# A nanobody against an XRE family transcriptional regulator, mutation by mutation

Target, an XRE family transcriptional regulator from *Paenibacillus* (possibly one domain of it): MFTERLTKLRLSKSLTHQDMADKLGMTRQGYGYYESGKRTVDSETLAALADILEVDTDYLLGRTSQPKSLQDETGIAFYGGPDQYSQDEIEVMEAALKAYREQKKKLLR

Starting nanobody, numbered sequentially along the chain: QVQLVESGGGLVQTGDSLRLSCAASGRTSDLAVMGWFRQAPGKERELVAAISLRSGRTYYADFAKGRFTISRDNAKNMLYLRMSSLKPEDTAVYYCAASLTYLIPTSPEAYDYWGQGTQVTVSS

Predicted structure:
Amino acid sequence: MFTERLTKLRLSKSLTHQDMADKLGMTRQGYGYYESGKRTVDSETLAALADILEVDTDYLLGRTSQPKSLQDETGIAFYGGPDQYSQDEIEVMEAALKAYREQKKKLLR
Amino acid sequence: QVQLVESGGGLVQTGDSLRLSCAASGRTSDLAVMGWFRQAPGKERELVAAISLRSGRTYYADFAKGRFTISRDNAKNMLYLRMSSLKPEDTAVYYCAASLTYLIPTSPEAYDYWGQGTQVTVSS
């Protein structure tokens, strides 16, 4: 359910209703209507919510059980999300992190 | 806390192409949307195009569709506007703007940071 996922994600990021309203450019009450189900989300607001909460729109809509599969698999959190980097830059950063973690494990032995 | 500096403006002829650049510096991590506005003499400042920095989702004014392309390079903190098939009515000062708000705003009042503008003049 959209409203349950929205509330859970907002709380997981320690954001208040006012914080969400400020990020969307609306009143606190107007935002609250989305979480209570009194107001249906349009496509523009859904896209903005997905950006704020750093998940795919499909997750918010209940179309998948995974909030963002690529980042969950690698455990890498990209500054500002993966869309800030080209695919080849992401691959280099992931490879470097993996190599560093492997080297660190060897040293701890 | 954020500074925006435009470049790439100039005098061109009808039908030419031009690419505007905007360098963002300072505390850019909180920026959600960036866009280009323009202001022709005697007219109000109007949105040309905007882009969501995280997702790359874009908005274009009707006059820009098919002729202008907005893009960003988040690693370099750069915003671009490629303008093609330029017409004399595209003559204006073009402004880079940024917003902390995640809905793409169409009014200038919703943008928190502004550049000083770059002049684009398209001659007949």

Everything said here about structure and binding comes from computer prediction, not from laboratory measurement.

## CDR3, positions 101 to 106

Trial 1 is T101R, in the middle of the binder's CDR3. What T101 touches is unknown, because the model does not settle on a placement for the starting nanobody. The mutation is predicted to strengthen binding, so R101 joins the parent. A placement now emerges in which R101 rests against the target's G25, a loop residue just after a helix. Arginine is much longer than threonine, and that extra reach probably helps, though with no earlier placement to compare, this is only an inference.

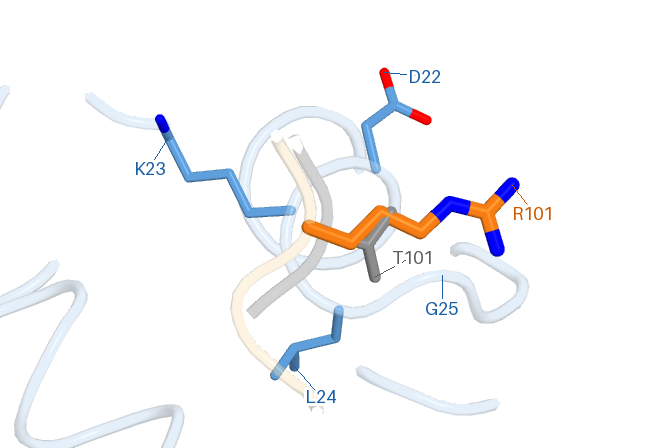
Close-up of T101R, with the old side chain in gray, the new one in orange and the target's D22, K23, L24 and G25 in blue. Here and below, any dashes link polar atoms that lie close in one sampled model; only those that persist from model to model count as bonds in the text.

Trial 2 combines L103K + T106I, both in CDR3. In the parent, L103 sits against the target's L24, E44 and A48, while T106 has no steady contact with the target. Together the two mutations are predicted to leave binding about where it was, and the parent stays unchanged. K103 keeps E44 and A48, adds T45 along with a hydrogen bond to it, and gives up L24. I106 is as uninvolved as T106 was. A plausible reading is that the polar gain and the lost greasy contact roughly offset each other.

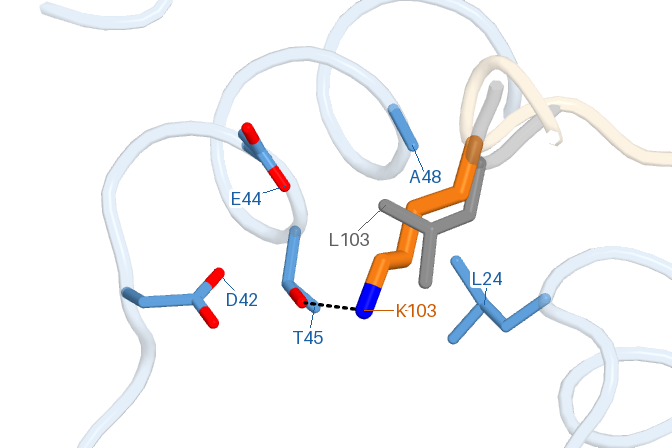
Close-up of L103K, with the target's L24, D42, E44, T45 and A48.

## CDR2 alongside CDR3

Trial 3 pairs S55W in CDR2 with L103F in CDR3. S55 makes a hydrogen bond to the target's D51, and L103 still covers L24, E44 and A48. The pair is predicted to weaken binding severely, and neither mutation is kept. The model no longer finds a dependable placement, so there are no new contacts to read. Both replacements are bulky and aromatic, and tryptophan is far larger than serine, so crowding is a reasonable suspicion. The trial cannot say which of the two does the harm.

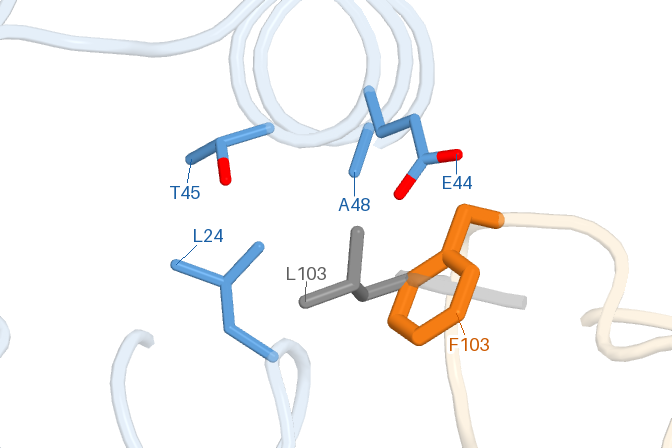
Close-up of L103F, with the target's L24, E44, T45 and A48.

Trial 4 is R57K + R101L. R57, in CDR2, forms a salt bridge with the target's E44 and also lies against A47; R101 is the CDR3 residue resting on G25. This pair, too, is predicted to weaken binding by a wide margin, and the parent keeps both arginines. Again no reliable placement survives. R57K preserves the positive charge while R101L removes one, which makes the lost charge at 101 a tempting explanation, but the two changes are not separated here.

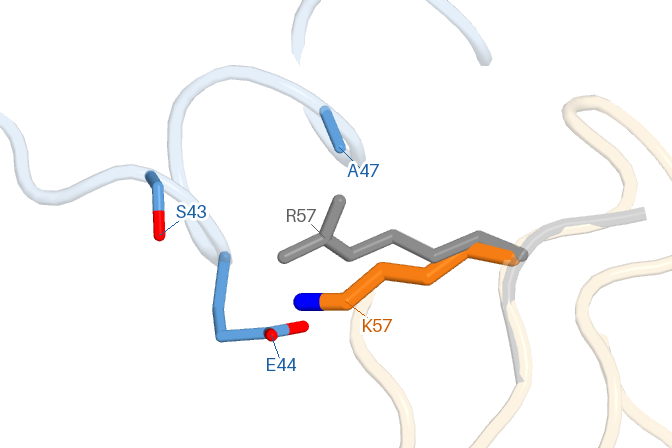
Close-up of R57K, the variant laid onto the earlier design's pose, with the target's S43, E44 and A47.

## CDR3 again, positions 102 to 105

Trial 5 returns to L103K, this time with P105T. The starting points are L103 on L24, E44 and A48, and P105 without any steady contact. Binding is predicted to strengthen, and both mutations enter the parent. K103 now holds all three of the leucine's contacts and adds a hydrogen bond to T45. Next to it, the backbone of I104 gains a hydrogen bond to E44. T105 itself touches nothing steadily. Lysine suits this spot on paper, since its long chain can lie along L24 and A48 while its charge sits near the acidic E44. Whether P105T contributes, perhaps by freeing the loop from proline's rigidity, remains open.

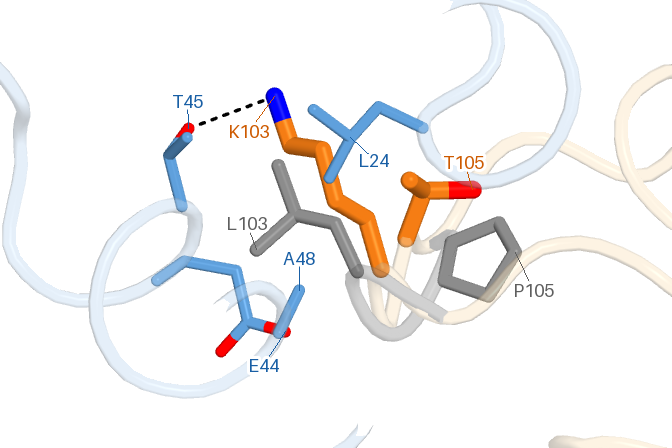
Close-up of L103K + P105T, the old binder laid onto the new pose, with the target's L24, E44, T45 and A48.

Trial 6 is Y102G, one position earlier in CDR3. Y102 touches more of the target than the residues considered so far: its side chain spreads over K23, A48, D51 and I52, and its backbone hydrogen-bonds with the backbone of K23. Glycine at this position is predicted to weaken binding drastically, so Y102 stays. The placement is lost altogether. Glycine has no side chain to cover those four residues, and that alone could account for the result.

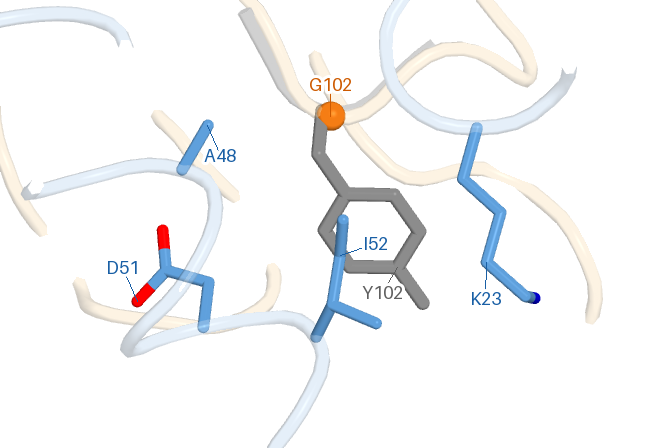
Close-up of Y102G, the variant laid onto the earlier design's pose, with the target's K23, A48, D51 and I52.

## CDR2 position 52 and CDR1 position 33

Trial 7 is S52N in CDR2, where S52 makes a hydrogen bond to the target's D51. The mutation is predicted to weaken binding, and the parent keeps its serine. N52 retains the hydrogen bond and even adds packing against D51. What disappears is the contact of a neighbor: the binder's R54 no longer lies against the target's D51 and E54. The larger asparagine may be displacing that arginine, trading one contact for another.

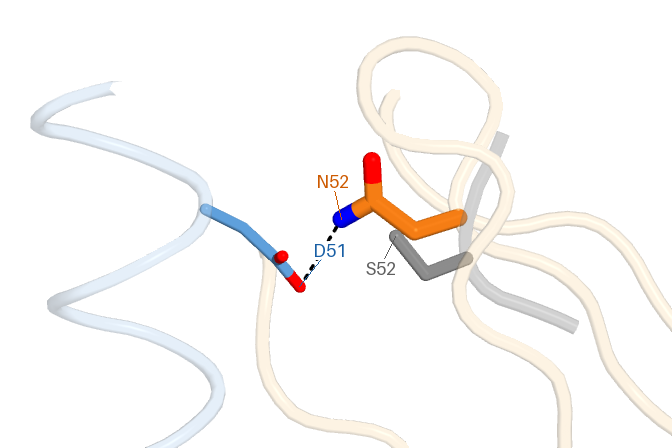
Close-up of S52N, with the target's D51.

Trial 8 moves to CDR1 with V33I. V33 makes no steady contact with the target. Binding is predicted to strengthen, and I33 becomes part of the parent. The new isoleucine does not touch the target either, so the contacts do not explain the gain. An indirect effect, such as slightly fuller packing within the nanobody, is possible but unproven.

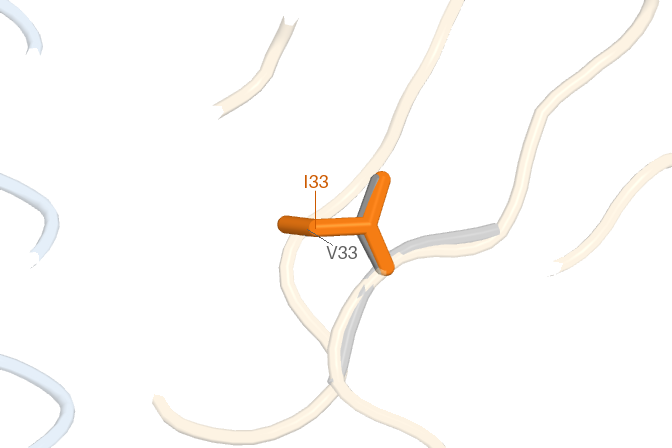
Close-up of V33I, where no target residue is close enough to be drawn.

## Positions 101 and 102 at the CDR3 center

Trial 9 changes neighbors together: R101L + Y102H. R101 rests on G25, and Y102 has its broad contact with K23, A48, D51 and I52 plus the backbone pairing with K23. The combination is predicted to weaken binding greatly, leaving the parent as it was. L101 still reaches G25. H102 keeps the backbone pairing and most of the packing but loses D51, and the whole binder shifts its placement. Histidine's ring is smaller than tyrosine's, which fits the reduced coverage, while the share owed to R101L is not yet clear.

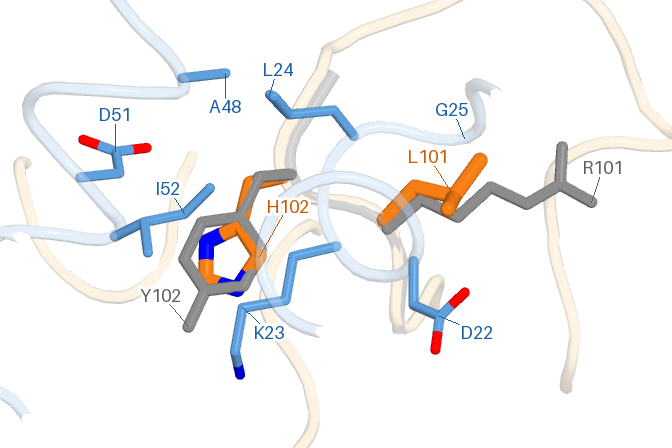
Close-up of R101L + Y102H, the old binder laid onto the new pose, with the target's D22, K23, L24, G25, A48, D51 and I52.

Trial 10 joins S55T in CDR2 to R101Y in CDR3. S55 contributes its hydrogen bond to D51, and R101 its contact with G25. A large loss of binding is predicted, and both original residues remain. The individual contacts look healthy: T55 keeps the hydrogen bond and also packs on D51, and Y101 still lies on G25. R54, however, loses its contact with D51. Since G25 is covered by leucine in trial 9 and by tyrosine here, touching that glycine does not seem to be enough. The missing positive charge at 101 is one candidate reason.

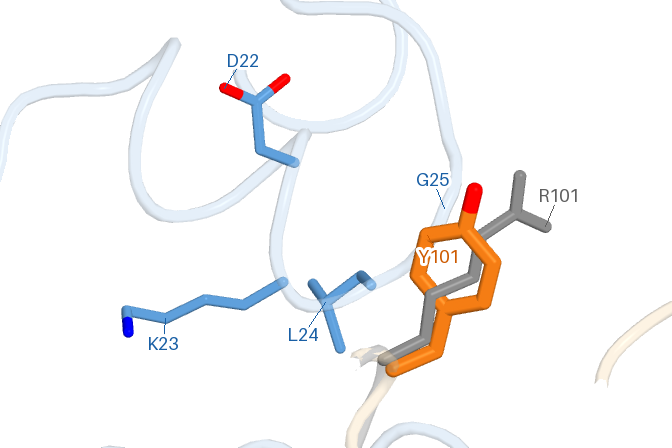
Close-up of R101Y, with the target's D22, K23, L24 and G25.

Trial 11 is R101T + Y102Q, altering the same two residues that hold G25 and the K23, A48, D51 and I52 patch. Binding is predicted to fall steeply, and the parent is retained. No trustworthy placement remains. Threonine is short and uncharged, and glutamine is polar without an aromatic ring, so each gives up something the parent residue offers. Their separate costs cannot be told apart.

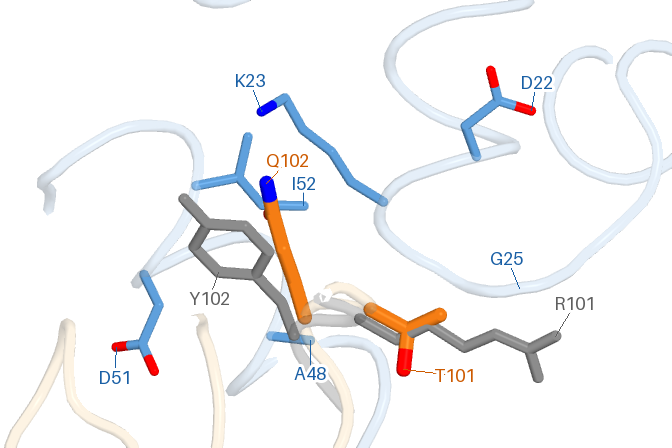
Close-up of R101T + Y102Q, the variant laid onto the earlier design's pose, with the target's D22, K23, G25, A48, D51 and I52.

Trial 12 tests position 101 by itself, with R101A. The arginine's only steady partner is G25. Even so, the single mutation is predicted to weaken binding severely, and R101 stays. A101 makes only fleeting contact with K23 and G25. This isolates the position: losing the arginine's length and charge is costly without any other change, although the one contact listed for it seems too modest to explain the full size of the effect.

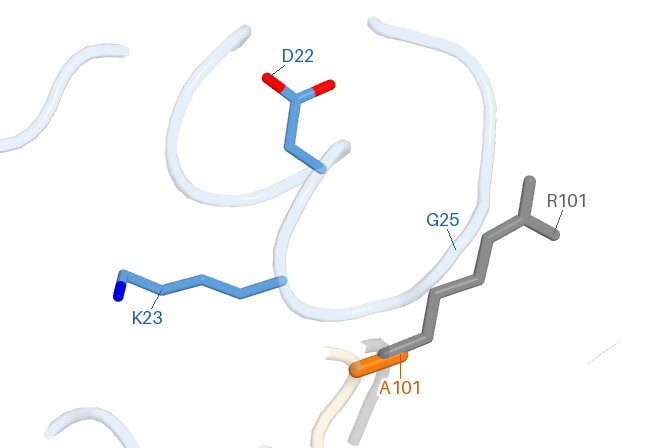
Close-up of R101A, with the target's D22, K23 and G25.

## CDR3 positions 104 and 102

Trial 13 is I104L. I104 meets the target through its backbone, which hydrogen-bonds to E44. The mutation is predicted to weaken binding, and isoleucine is kept. L104 preserves that hydrogen bond and adds side-chain packing on E44, so the contacts give no reason for the decline. Leucine and isoleucine are the same size but branch differently, and a subtle effect on the loop's shape is conceivable.

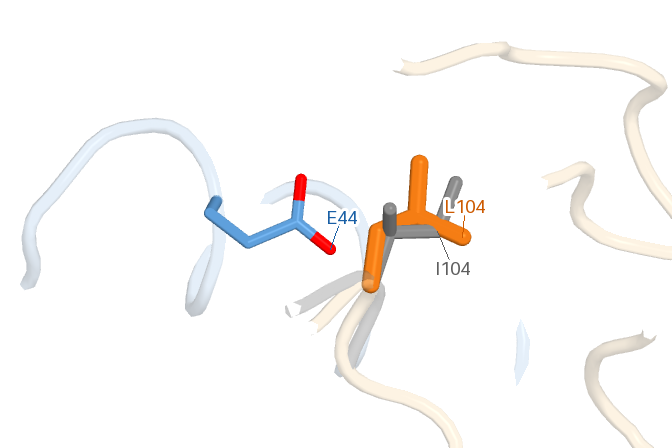
Close-up of I104L, with the target's E44.

Trial 14 is Y102M, replacing the tyrosine that covers K23, A48, D51 and I52. Binding is predicted to weaken dramatically, and the parent holds. The model cannot place this variant with confidence. Methionine is long and greasy but lacks both the aromatic ring and the hydroxyl group, which suggests that hydrophobic bulk alone does not satisfy this mixed patch of charged and greasy residues.

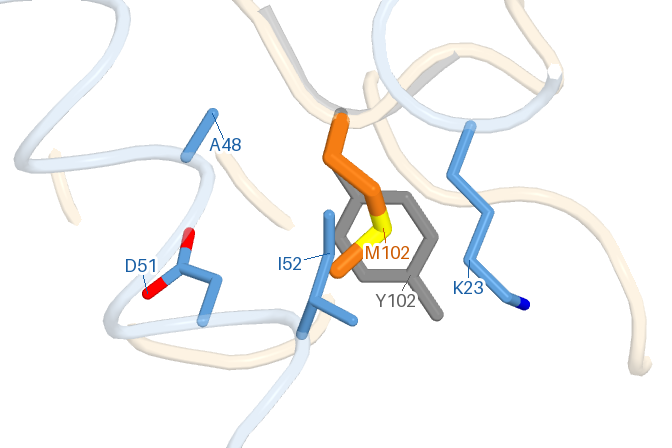
Close-up of Y102M, the variant laid onto the earlier design's pose, with the target's K23, A48, D51 and I52.

## Charge and aromaticity across CDR2 and CDR3

Trial 15 is R57E + Y102F. In the current parent, R57 forms salt bridges with both E44 and D51 and packs on A47, while Y102 keeps its usual contacts. The pair is predicted to weaken binding very strongly, and neither mutation is adopted. The placement is lost. R57E puts a negative charge where the target already presents two, so repulsion is the simplest explanation. Y102F removes only a hydroxyl group, and its own cost stays hidden behind the other change.

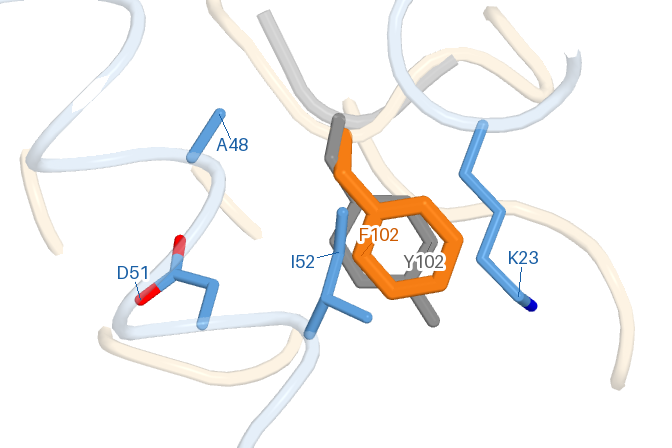
Close-up of Y102F, the variant laid onto the earlier design's pose, with the target's K23, A48, D51 and I52.

Trial 16 is R101D, again at the residue resting on G25. It is predicted to weaken binding profoundly, so the arginine remains. No confident placement is found. Aspartate is shorter than arginine and carries the opposite charge, so it lacks both features that seem to matter here.

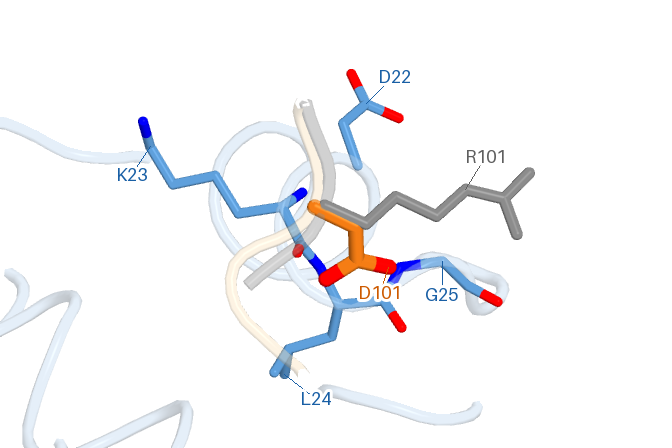
Close-up of R101D, the variant laid onto the earlier design's pose, with the target's D22, K23, L24 and G25.

Trial 17 is Y102H without a partner, measured against the same K23, A48, D51 and I52 contacts. Binding is predicted to weaken, though less than in trial 9, where R101L came along; the parent is unchanged. H102 keeps the backbone pairing and its packing on K23, A48 and I52, but loses D51. The binder shifts, and R54 gains a hydrogen bond to the backbone of the target's E54. That gain apparently does not make up for the smaller ring's poorer coverage.

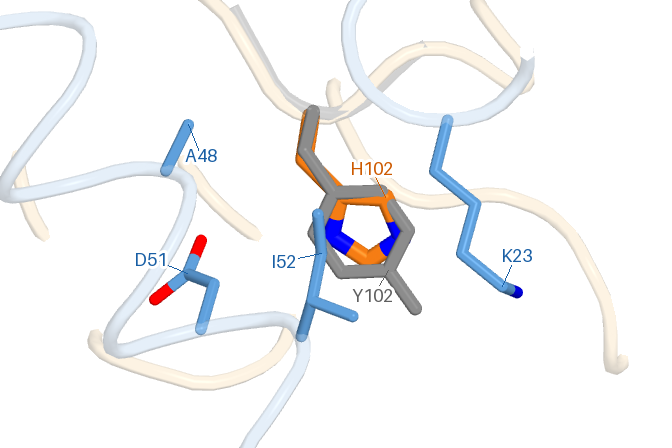
Close-up of Y102H, the old binder laid onto the new pose, with the target's K23, A48, D51 and I52.

## The final design

The best design is the parent from trial 8, carrying V33I + T101R + L103K + P105T. It is predicted to bind far more strongly than the starting nanobody, and its modelled interface is moderately confident.

Final nanobody: QVQLVESGGGLVQTGDSLRLSCAASGRTSDLAIMGWFRQAPGKERELVAAISLRSGRTYYADFAKGRFTISRDNAKNMLYLRMSSLKPEDTAVYYCAASLRYKITTSPEAYDYWGQGTQVTVSS

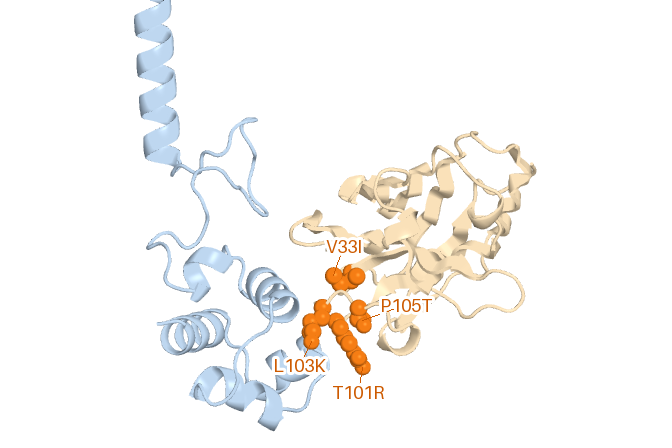
The whole final complex, with the target in pale blue, the binder in pale orange and the side chains that differ from the start as orange spheres.

## What this target wants from a binder

The predictions favor a CDR3 that lies across the target's K23 to G25 stretch and the helix running through E44, A48 and I52, with CDR2 supplying polar and positively charged contacts to E44 and D51.

Position 102 wants tyrosine. Glycine, methionine and histidine each lower predicted binding on their own, histidine least of the three. Glutamine and phenylalanine were tried only beside other changes, so the value of the hydroxyl group is not settled.

Position 101 wants arginine. Alanine and aspartate fail alone, and leucine, tyrosine and threonine appear only in losing combinations. Contact with G25 is not sufficient, and length with positive charge is the likeliest requirement.

Position 103 accepts a long, flexible side chain. Lysine can pack on L24 and A48 and hydrogen-bond to T45, but it came out neutral with T106I and favorable with P105T, so its own contribution is uncertain. At 104, isoleucine is preferred over leucine for reasons the contacts do not show.

In CDR2, small serines at 52 and 55 suit D51. Asparagine at 52 is unfavorable by itself, while the larger residues at 55 were never tested alone. Arginine at 57 matches the acidic E44 and D51; a negative charge there is best avoided, though neither replacement was isolated.

Finally, V33I is a reminder that a residue away from the interface can still improve a prediction, and N52 and L104 that an added contact does not guarantee a better one.